Substitutions in a nanobody designed against Vibrio TusB/DsrH

The target was the putative sulphur relay protein TusB/DsrH from Vibrio.

Target sequence: MLHIIKTQSAIADAMSYVSDNDAILLVEDAVYVSNTEHSGFTHLSKSISQCYVLEADLNARGVVGFVNSNIQVVDFLGWVALTEQYQQSMTWE

Starting nanobody, numbered sequentially: ELQLVESGGGLVQAGGSLTVSCAASGRTISTDTYGWSRQAPGKERELVAVIDSDGGTDYADTVKGRFTISRDNAKNTLYLQMNSLKPEDTAMYYCAALVSGDNARSYWGQGTQVTVSG

Computed backbone of the complex, before any changes:
């Protein structure tokens, strides 16, 4: 399953539903949580290899340089590829 | 269902300007992430520009400073203003949307051809 997370406040609830075969995509304001120093980052730690973050939203917020190195930065076409790889998705906001 | 229809492509001389449009129907344009991509003959499709639901924008390095993405929520239309066009910008230009929610998916238009001569 692909979990699309739009807000910082939705991170904890979304991560409670993530299994080992799922992917997590951080978009919009949720991109701030990709920083290791963010208070919500610890929710991602167990599943860090499954985490993706949208480059466009990082650039729009000026935070691309703060993304934890284990999180995969993807562009719009990378998001398209994720929606094709995972036939089921859920959006958290 | 969301439908995307591009228009405004054509032939333009190098150094010229052109605006392509993407009319959306079936869904309001303000709620999703939209983008322009392009595919030149014999090349892979590449991202050109993105605008998110908050109005944040990003551009490929090859077009930054020359291209501007925008949307008009009243007309439900996405735009790409292209200035200082080069022969390397010759491609089929596609409008795309990423609609989130249950069973998130991408939507694509059929494309509009931009040809830069000279």
């Amino acid at each position: 399953m692909l979990h699309i997370i739009k807000t910082q406040s939705a991170i904890a609830d979304a991560m409670s539903y993530v299994s080992d075969n799922d992917a997590i995509l951080l978009v919009e304001d949720a991109v701030y949580v990709s920083n290791t120093e963010h208070s919500g980052f610890t929710h991602l730690s167990k599943s860090i290899s499954q985490c993706y973050v949208l480059e466009a939203d990082l650039n729009a917020r000026g935070v691309v340089g703060f993304v934890n190195s284990n999180i995969q930065v993807v562009d719009f076409l990378g998001w398209v590829a994720l929606t094709e790889q995972y036939q089921q998705s859920m959006t958290w906001e | 269902e969301l439908q995307l229809v591009e228009s405004g492509g054509g032939l333009v001389q190098a150094g010229g300007s052109l605006t392509v449009s993407c009319a959306a129907s079936g869904r309001t344009i303000s709620t999703d992430t939209y983008g322009w991509s392009r595919q030149a003959p014999g090349k892979e499709r590449e991202l050109v520009a993105v605008i998110d639901s908050d109005g944040g924008t990003d551009y490929a390095d090859t077009v930054k400073g020359r291209f501007t993405i925008s949307r008009d929520n009243a007309k439900n239309t996405l735009y790409l203003q292209m200035n200082s066009l080069k022969p390397e910008d010759t491609a089929m230009y596609y409008c795309a949307a990423l609609v989130s929610g249950d069973n998130a998916r991408s939507y694509w238009g059929q494309g509009t051809q931009v040809t830069v001569s000279g």

All structures and effects on binding described here were predicted computationally, and none was measured.

The first mutant, D58→N in CDR2 of the nanobody, was predicted to bind more weakly than the starting design. D58 had rested against target A56 and N59 and hydrogen-bonded to N59, close to the like-charged target E55. Asparagine removed the charge with little change in shape, yet the complex could no longer be modelled with confidence. This suggested that the carboxylate was useful despite its acidic neighbour.

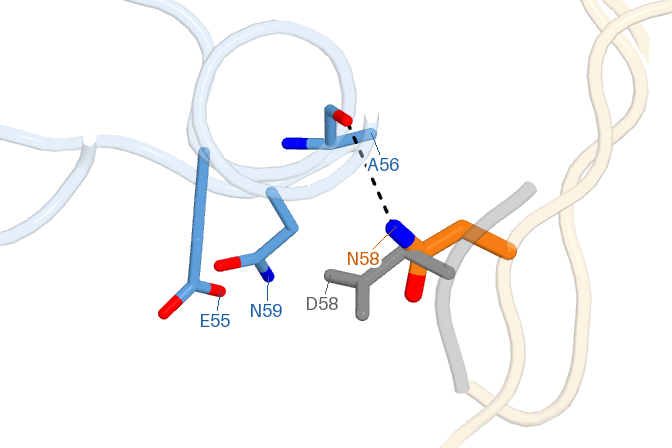
D58→N is shown beside target E55, A56 and N59, with the old side chain in gray, the new one in orange and target residues in blue. Throughout, dashed lines are the polar contacts of just the one model drawn; the description keeps to bonds found in a majority of the models.

S53→N, also in CDR2, left predicted binding essentially unchanged. The serine had hydrogen-bonded to target E28, whereas the asparagine found no consistent partner. Losses elsewhere, including the salt bridge from binder D52 to target R61, may have been offset by new contacts from binder S37 and W108 to target L77 and E84, respectively. The starting design remained the running best.

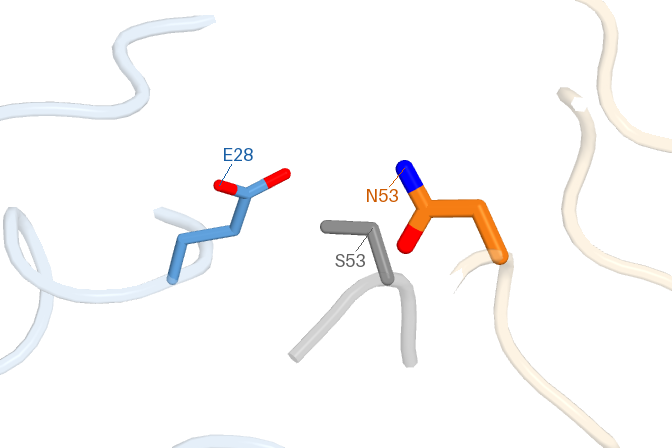
S53→N is shown with target E28.

Combining D52→G in CDR2 with S106→R in CDR3 gave a mutant predicted to bind more weakly. D52 had formed a salt bridge with target R61 while lying near the acidic target D57, and S106 had packed against target V80. No reliable binding arrangement emerged, and the effects of the two substitutions could not be separated.

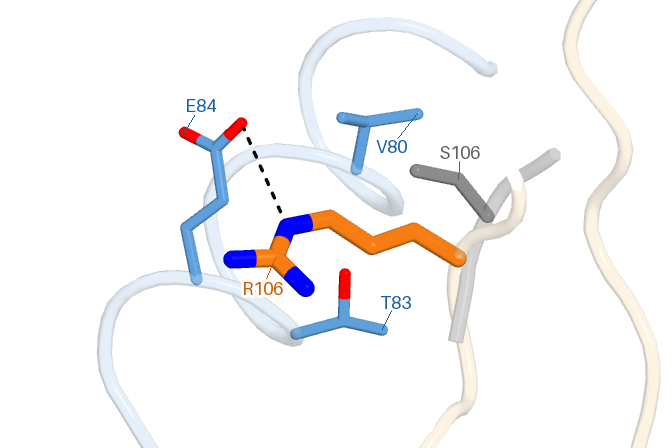
S106→R is shown with target V80, T83 and E84.

A mutant carrying Y34→V in CDR1 and S100→L in CDR3 was predicted to bind more tightly and became the running best. Position 34 only grazed target F76 with either side chain, while position 100 exchanged a hydrogen bond to target K6 for packing against target W79. Binder N103 and S106 gained hydrogen bonds, although CDR2 lost some contacts. Leucine against an aromatic ring offered a plausible hydrophobic gain, but neither substitution was tested alone.

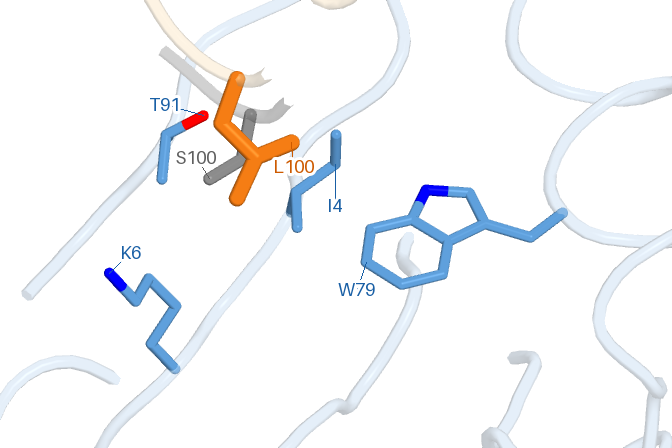
S100→L is shown among target I4, K6, W79 and T91.

On this new background, the CDR3 pair A104→V and R105→I weakened predicted binding. V104 kept the backbone hydrogen bond to target S89 and added packing against target I4, T83 and S89. However, I105 lacked the arginine's marginal contact with target T83, and binder S106 lost its hydrogen bond to target E84. The added packing apparently did not compensate for the pair's other effects.

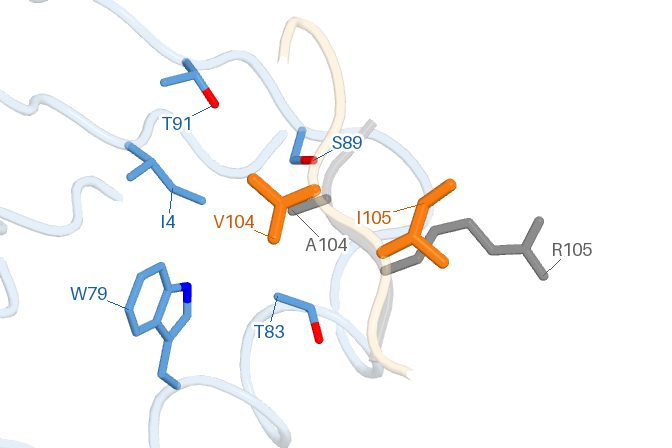
A104→V and R105→I are shown with target I4, W79, T83, S89 and T91.

With L98→Y in CDR3, the nanobody was predicted to bind much more weakly. L98 had lain against a hydrophobic helical patch formed by target F76, W79 and V80. The mutant could not be placed confidently on the target, perhaps because the longer, rigid ring and its hydroxyl did not fit the space that leucine had occupied.

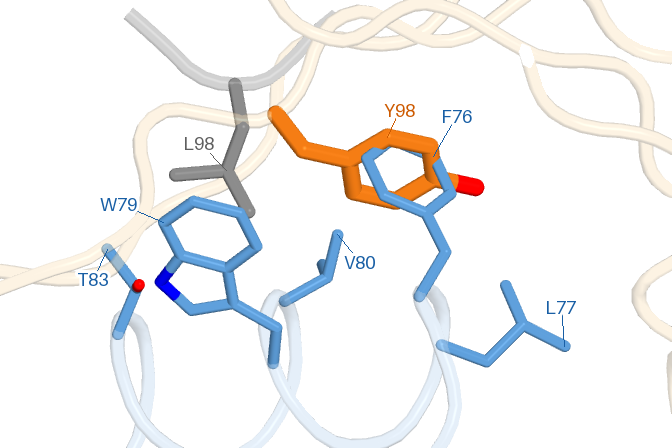
L98→Y is shown with target F76, L77, W79, V80 and T83, with the mutant laid onto the earlier design's pose.

Much weaker binding was also predicted for D58→Y. The aspartate had contacted target A56 and hydrogen-bonded to target N59, and with tyrosine no dependable model of the complex was obtained. As with asparagine, the result was consistent with a preference for a short carboxylate beside this target helix.

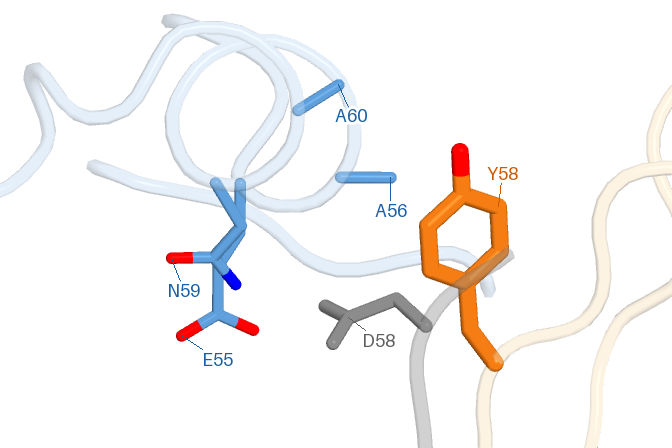
D58→Y is shown beside target E55, A56, N59 and A60.

The mutant pairing D58→G with A104→L was predicted to bind far more weakly than the running best. Glycine removed the side chain that had bonded to target N59, while leucine added bulk where the binder backbone had met the target strand at S89. The binding geometry became uncertain, and either substitution could have been responsible.

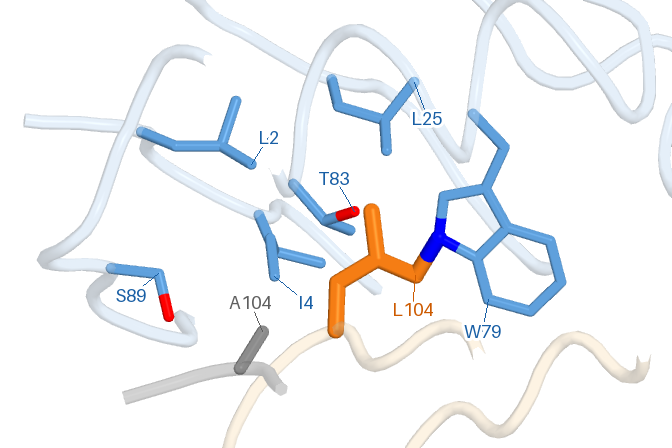
A104→L is shown among target L2, I4, L25, W79, T83 and S89.

L98→I produced a nanobody predicted to bind more tightly, and it was carried forward. Like leucine, isoleucine packed against target F76, W79 and V80. In CDR2, S53 regained its hydrogen bond to target E28, D54 formed a salt bridge with target R61 and D58 packed against target N59, while in CDR3, S106 lost its bond to target E84. Branching closer to the backbone may have seated the nanobody better while preserving the side chain's size and hydrophobicity.

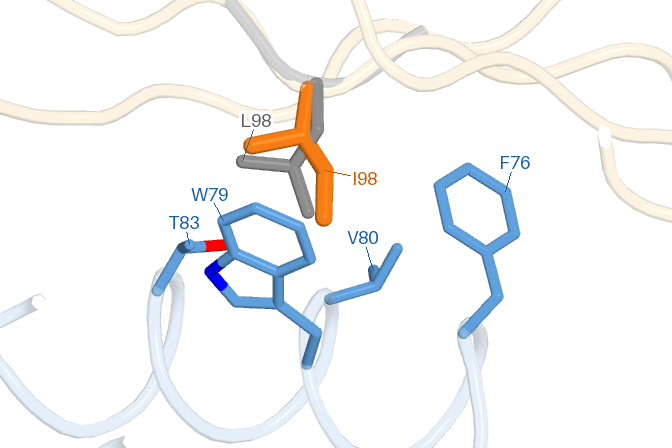
L98→I is shown with target F76, W79, V80 and T83.

Predicted binding was about the same after N103→T in CDR3, and the substitution was not retained. Threonine still lay against target Q88 but lacked the asparagine's hydrogen bond to the backbone of target S89, and binder L100 lost contact with target K6. Those interactions therefore appeared dispensable in this setting.

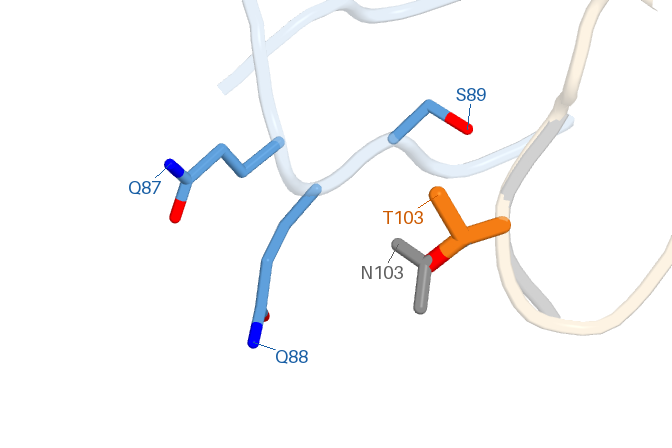
N103→T is shown beside target Q87, Q88 and S89.

The D58→W mutant was predicted to bind more weakly. Tryptophan made no persistent contact in place of the aspartate's interactions with target A56 and N59. Nearby, binder S53 and D54 lost their links to target E28 and R61, although binder W108 gained a hydrogen bond to target E84. D58 thus seemed to help hold CDR2 against the target.

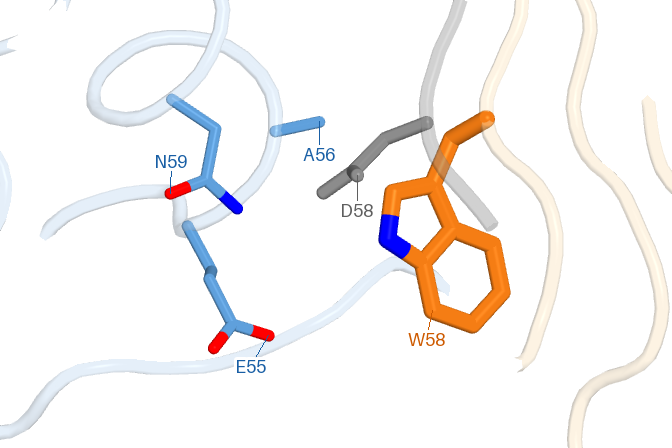
D58→W is shown with target E55, A56 and N59.

With D52→L in CDR2, the nanobody was predicted to bind much more tightly, and this mutant became the running best. In the preceding design, D52 had sat near target D57 with no salt bridge to offset the like charges. Leucine instead packed against target A56 and D57, so the gain probably combined relief of repulsion with new nonpolar contact. Binder W108 also gained a hydrogen bond to target E84, while binder D54 lost its salt bridge to target R61 and binder L100 its contact with target K6.

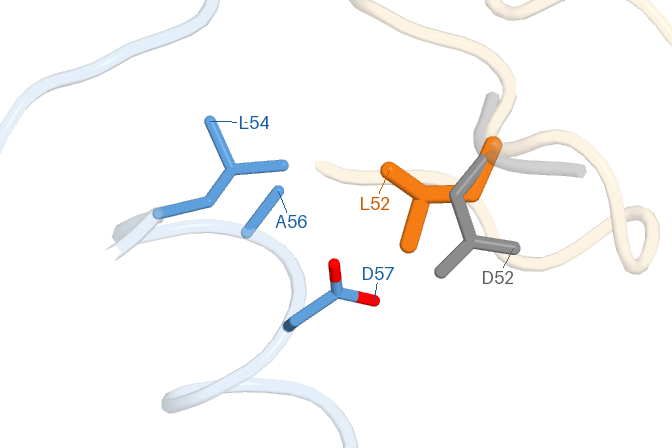
D52→L is shown beside target L54, A56 and D57.

L52→E, made on the new running best, led to weaker predicted binding. Glutamate gave up the leucine's packing and returned a negative charge to the vicinity of target D57, and binder S53 lost its hydrogen bond to target E28. This supported the inference that an acidic side chain was poorly suited to position 52.

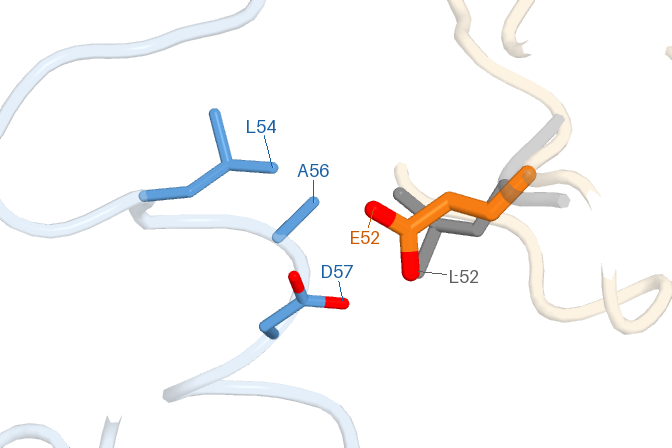
L52→E is shown with target L54, A56 and D57.

After D54→S in CDR2, the nanobody was predicted to bind far more weakly. D54 had only brushed target R61, yet the mutant adopted a different binding arrangement, in which S54 hydrogen-bonded to target E84 through its backbone and side chain. The aspartate's slight direct contact did not explain so large an effect.

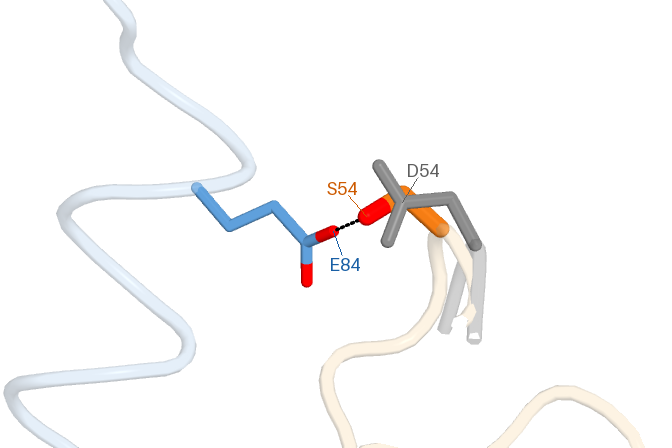
D54→S is shown with target E84, with the old binder laid onto the new pose.

I98→N likewise gave much weaker predicted binding. Isoleucine had covered target F76, W79 and V80, whereas asparagine touched target L77 in a repositioned complex. A polar amide was probably a poor replacement for an aliphatic side chain on this hydrophobic surface.

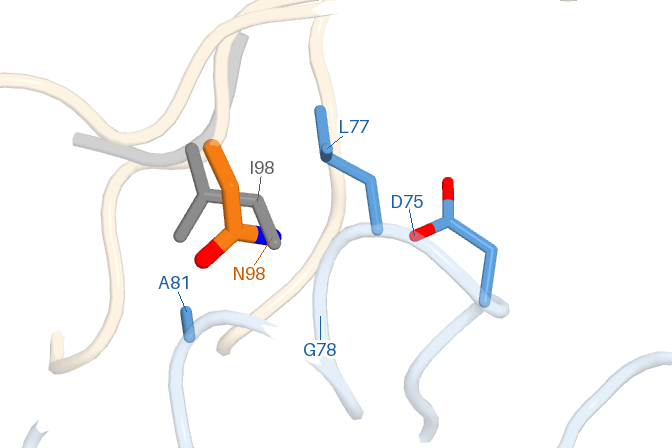
I98→N is shown with target D75, L77, G78 and A81, with the old binder laid onto the new pose.

The A96→Y mutant, altered at the base of CDR3, was predicted to bind much more weakly. Alanine had touched only target F76, and tyrosine reached target L77 and V80 as well. However, binder W108 lost its packing against those same two residues, and binder N103 its packing against target Q88. The ring appeared to displace an existing part of the interface.

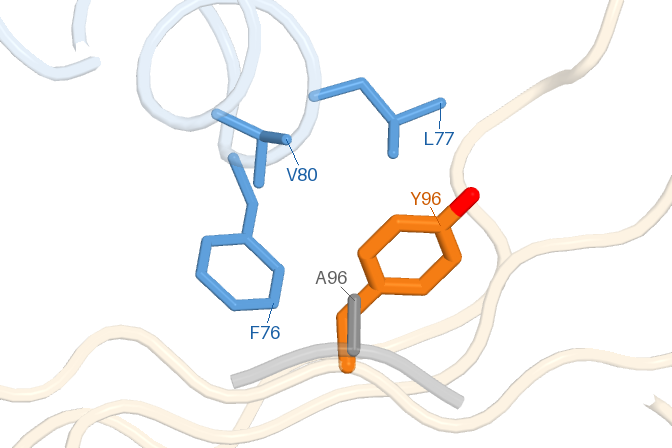
A96→Y is shown among target F76, L77 and V80.

Introducing L52→F together with D58→N greatly weakened predicted binding. F52 lay against target L54 and A56, where leucine had contacted A56 and D57. N58 kept no stable hold on the target, and binder S53 lost its bond to target E28. Because D58→N had been unfavorable alone in the starting design, the loss could not be assigned specifically to phenylalanine.

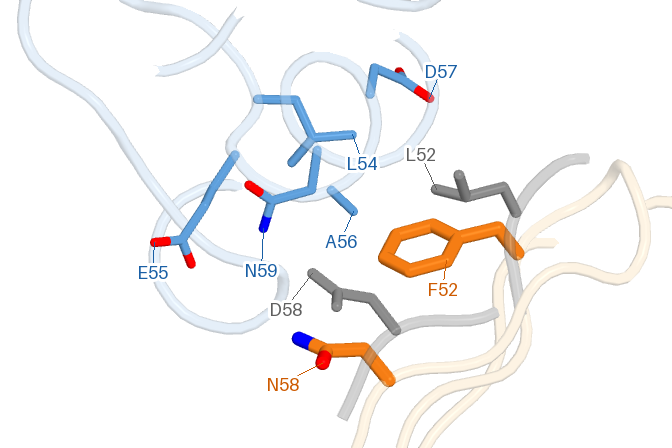
L52→F and D58→N are shown with target L54, E55, A56, D57 and N59.

The mutant with N103→Q and A104→N was predicted to bind far more weakly. Q103 only skimmed target S89, losing the asparagine's bond to that residue's backbone and its packing against target Q88. N104 packed against target I4 and S89 and hydrogen-bonded to target S89 and T91, but lacked the backbone bond made by alanine. The pair may have disturbed the alignment of CDR3 along the target strand.

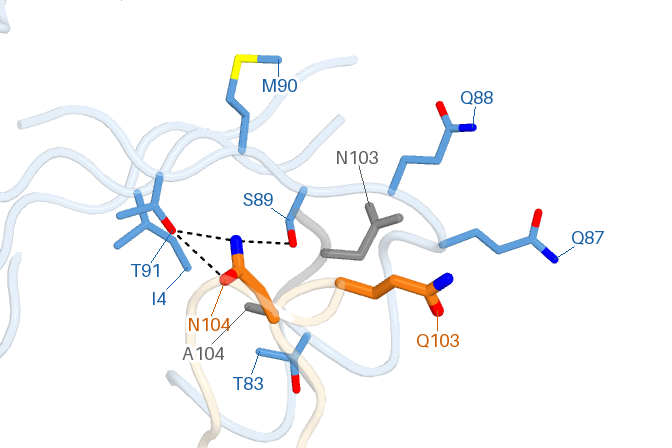
N103→Q and A104→N are shown with target I4, T83, Q87, Q88, S89, M90 and T91.

For I98→F combined with S106→V, the prediction was much weaker binding. F98 still contacted target F76, W79 and V80, and V106 still touched target V80 but could not make the serine's hydrogen bond to target T83. Binder T33, S37 and L47 lost packing against target W79, L77 and D75, respectively, although binder D54 and L100 gained contacts. The larger ring may have pushed the surfaces apart, but the missing hydroxyl could also have contributed.

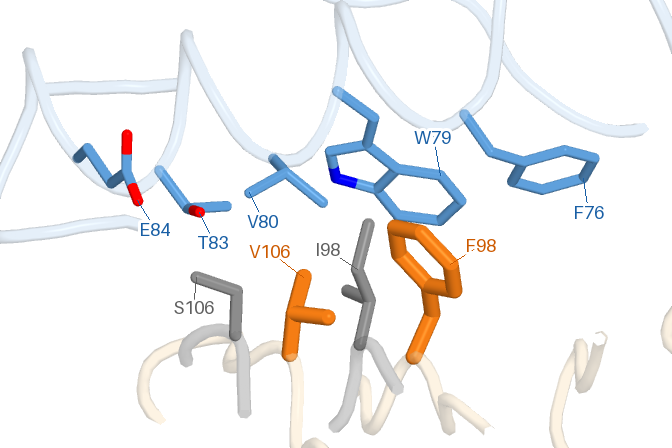
I98→F and S106→V are shown with target F76, W79, V80, T83 and E84.

The best design overall carried Y34→V, D52→L, L98→I and S100→L. It was predicted to bind much more tightly than the starting nanobody, and its interface was modelled with confidence.

Final sequence: ELQLVESGGGLVQAGGSLTVSCAASGRTISTDTVGWSRQAPGKERELVAVILSDGGTDYADTVKGRFTISRDNAKNTLYLQMNSLKPEDTAMYYCAAIVLGDNARSYWGQGTQVTVSG

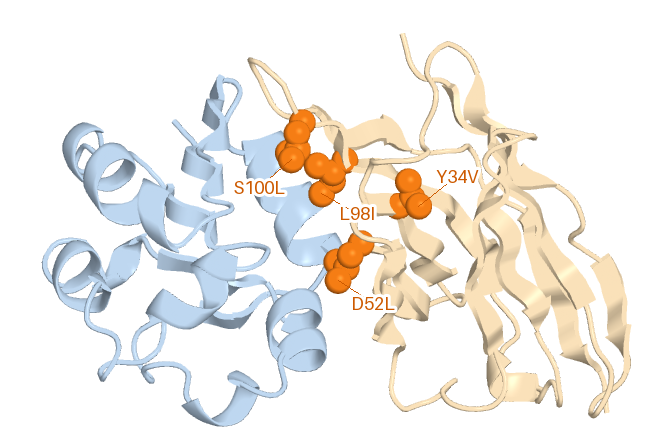
The whole final complex is shown with the target in pale blue, the binder in pale orange and the side chains that differ from the start as orange spheres.

Taken together, the predictions favored a binder that covered the hydrophobic target helix at F76, L77, W79 and V80 with closely fitting side chains. Binder T33, V50, A96, I98 and S106 did so together with framework residues S37, L47 and W108. Position 98 was best served by an aliphatic residue, with isoleucine ahead of leucine, and position 96 by the small alanine. V34 and L100 were favored as a pair, although neither was among the main contacts of the final complex.

Around this core, the predictions favored leucine at binder position 52 against target A56 and D57, aspartate at 58 to hydrogen-bond with target N59, and aspartate at 54 for reasons the contacts left unclear. Alanine at 104 allowed a backbone hydrogen bond to target S89, and serine at 106 supplied a hydroxyl for target T83, although both were replaced only in paired mutants. Asparagine at 53 and threonine at 103 were tolerated without benefit.

The changes to avoid, according to these predictions, were an acidic residue at binder position 52, replacement of D54 or D58, a polar or probably any aromatic residue at 98, and extra bulk at 96 and possibly 104. Additional contacts often failed to improve predicted binding when they came at the expense of existing packing or hydrogen bonds.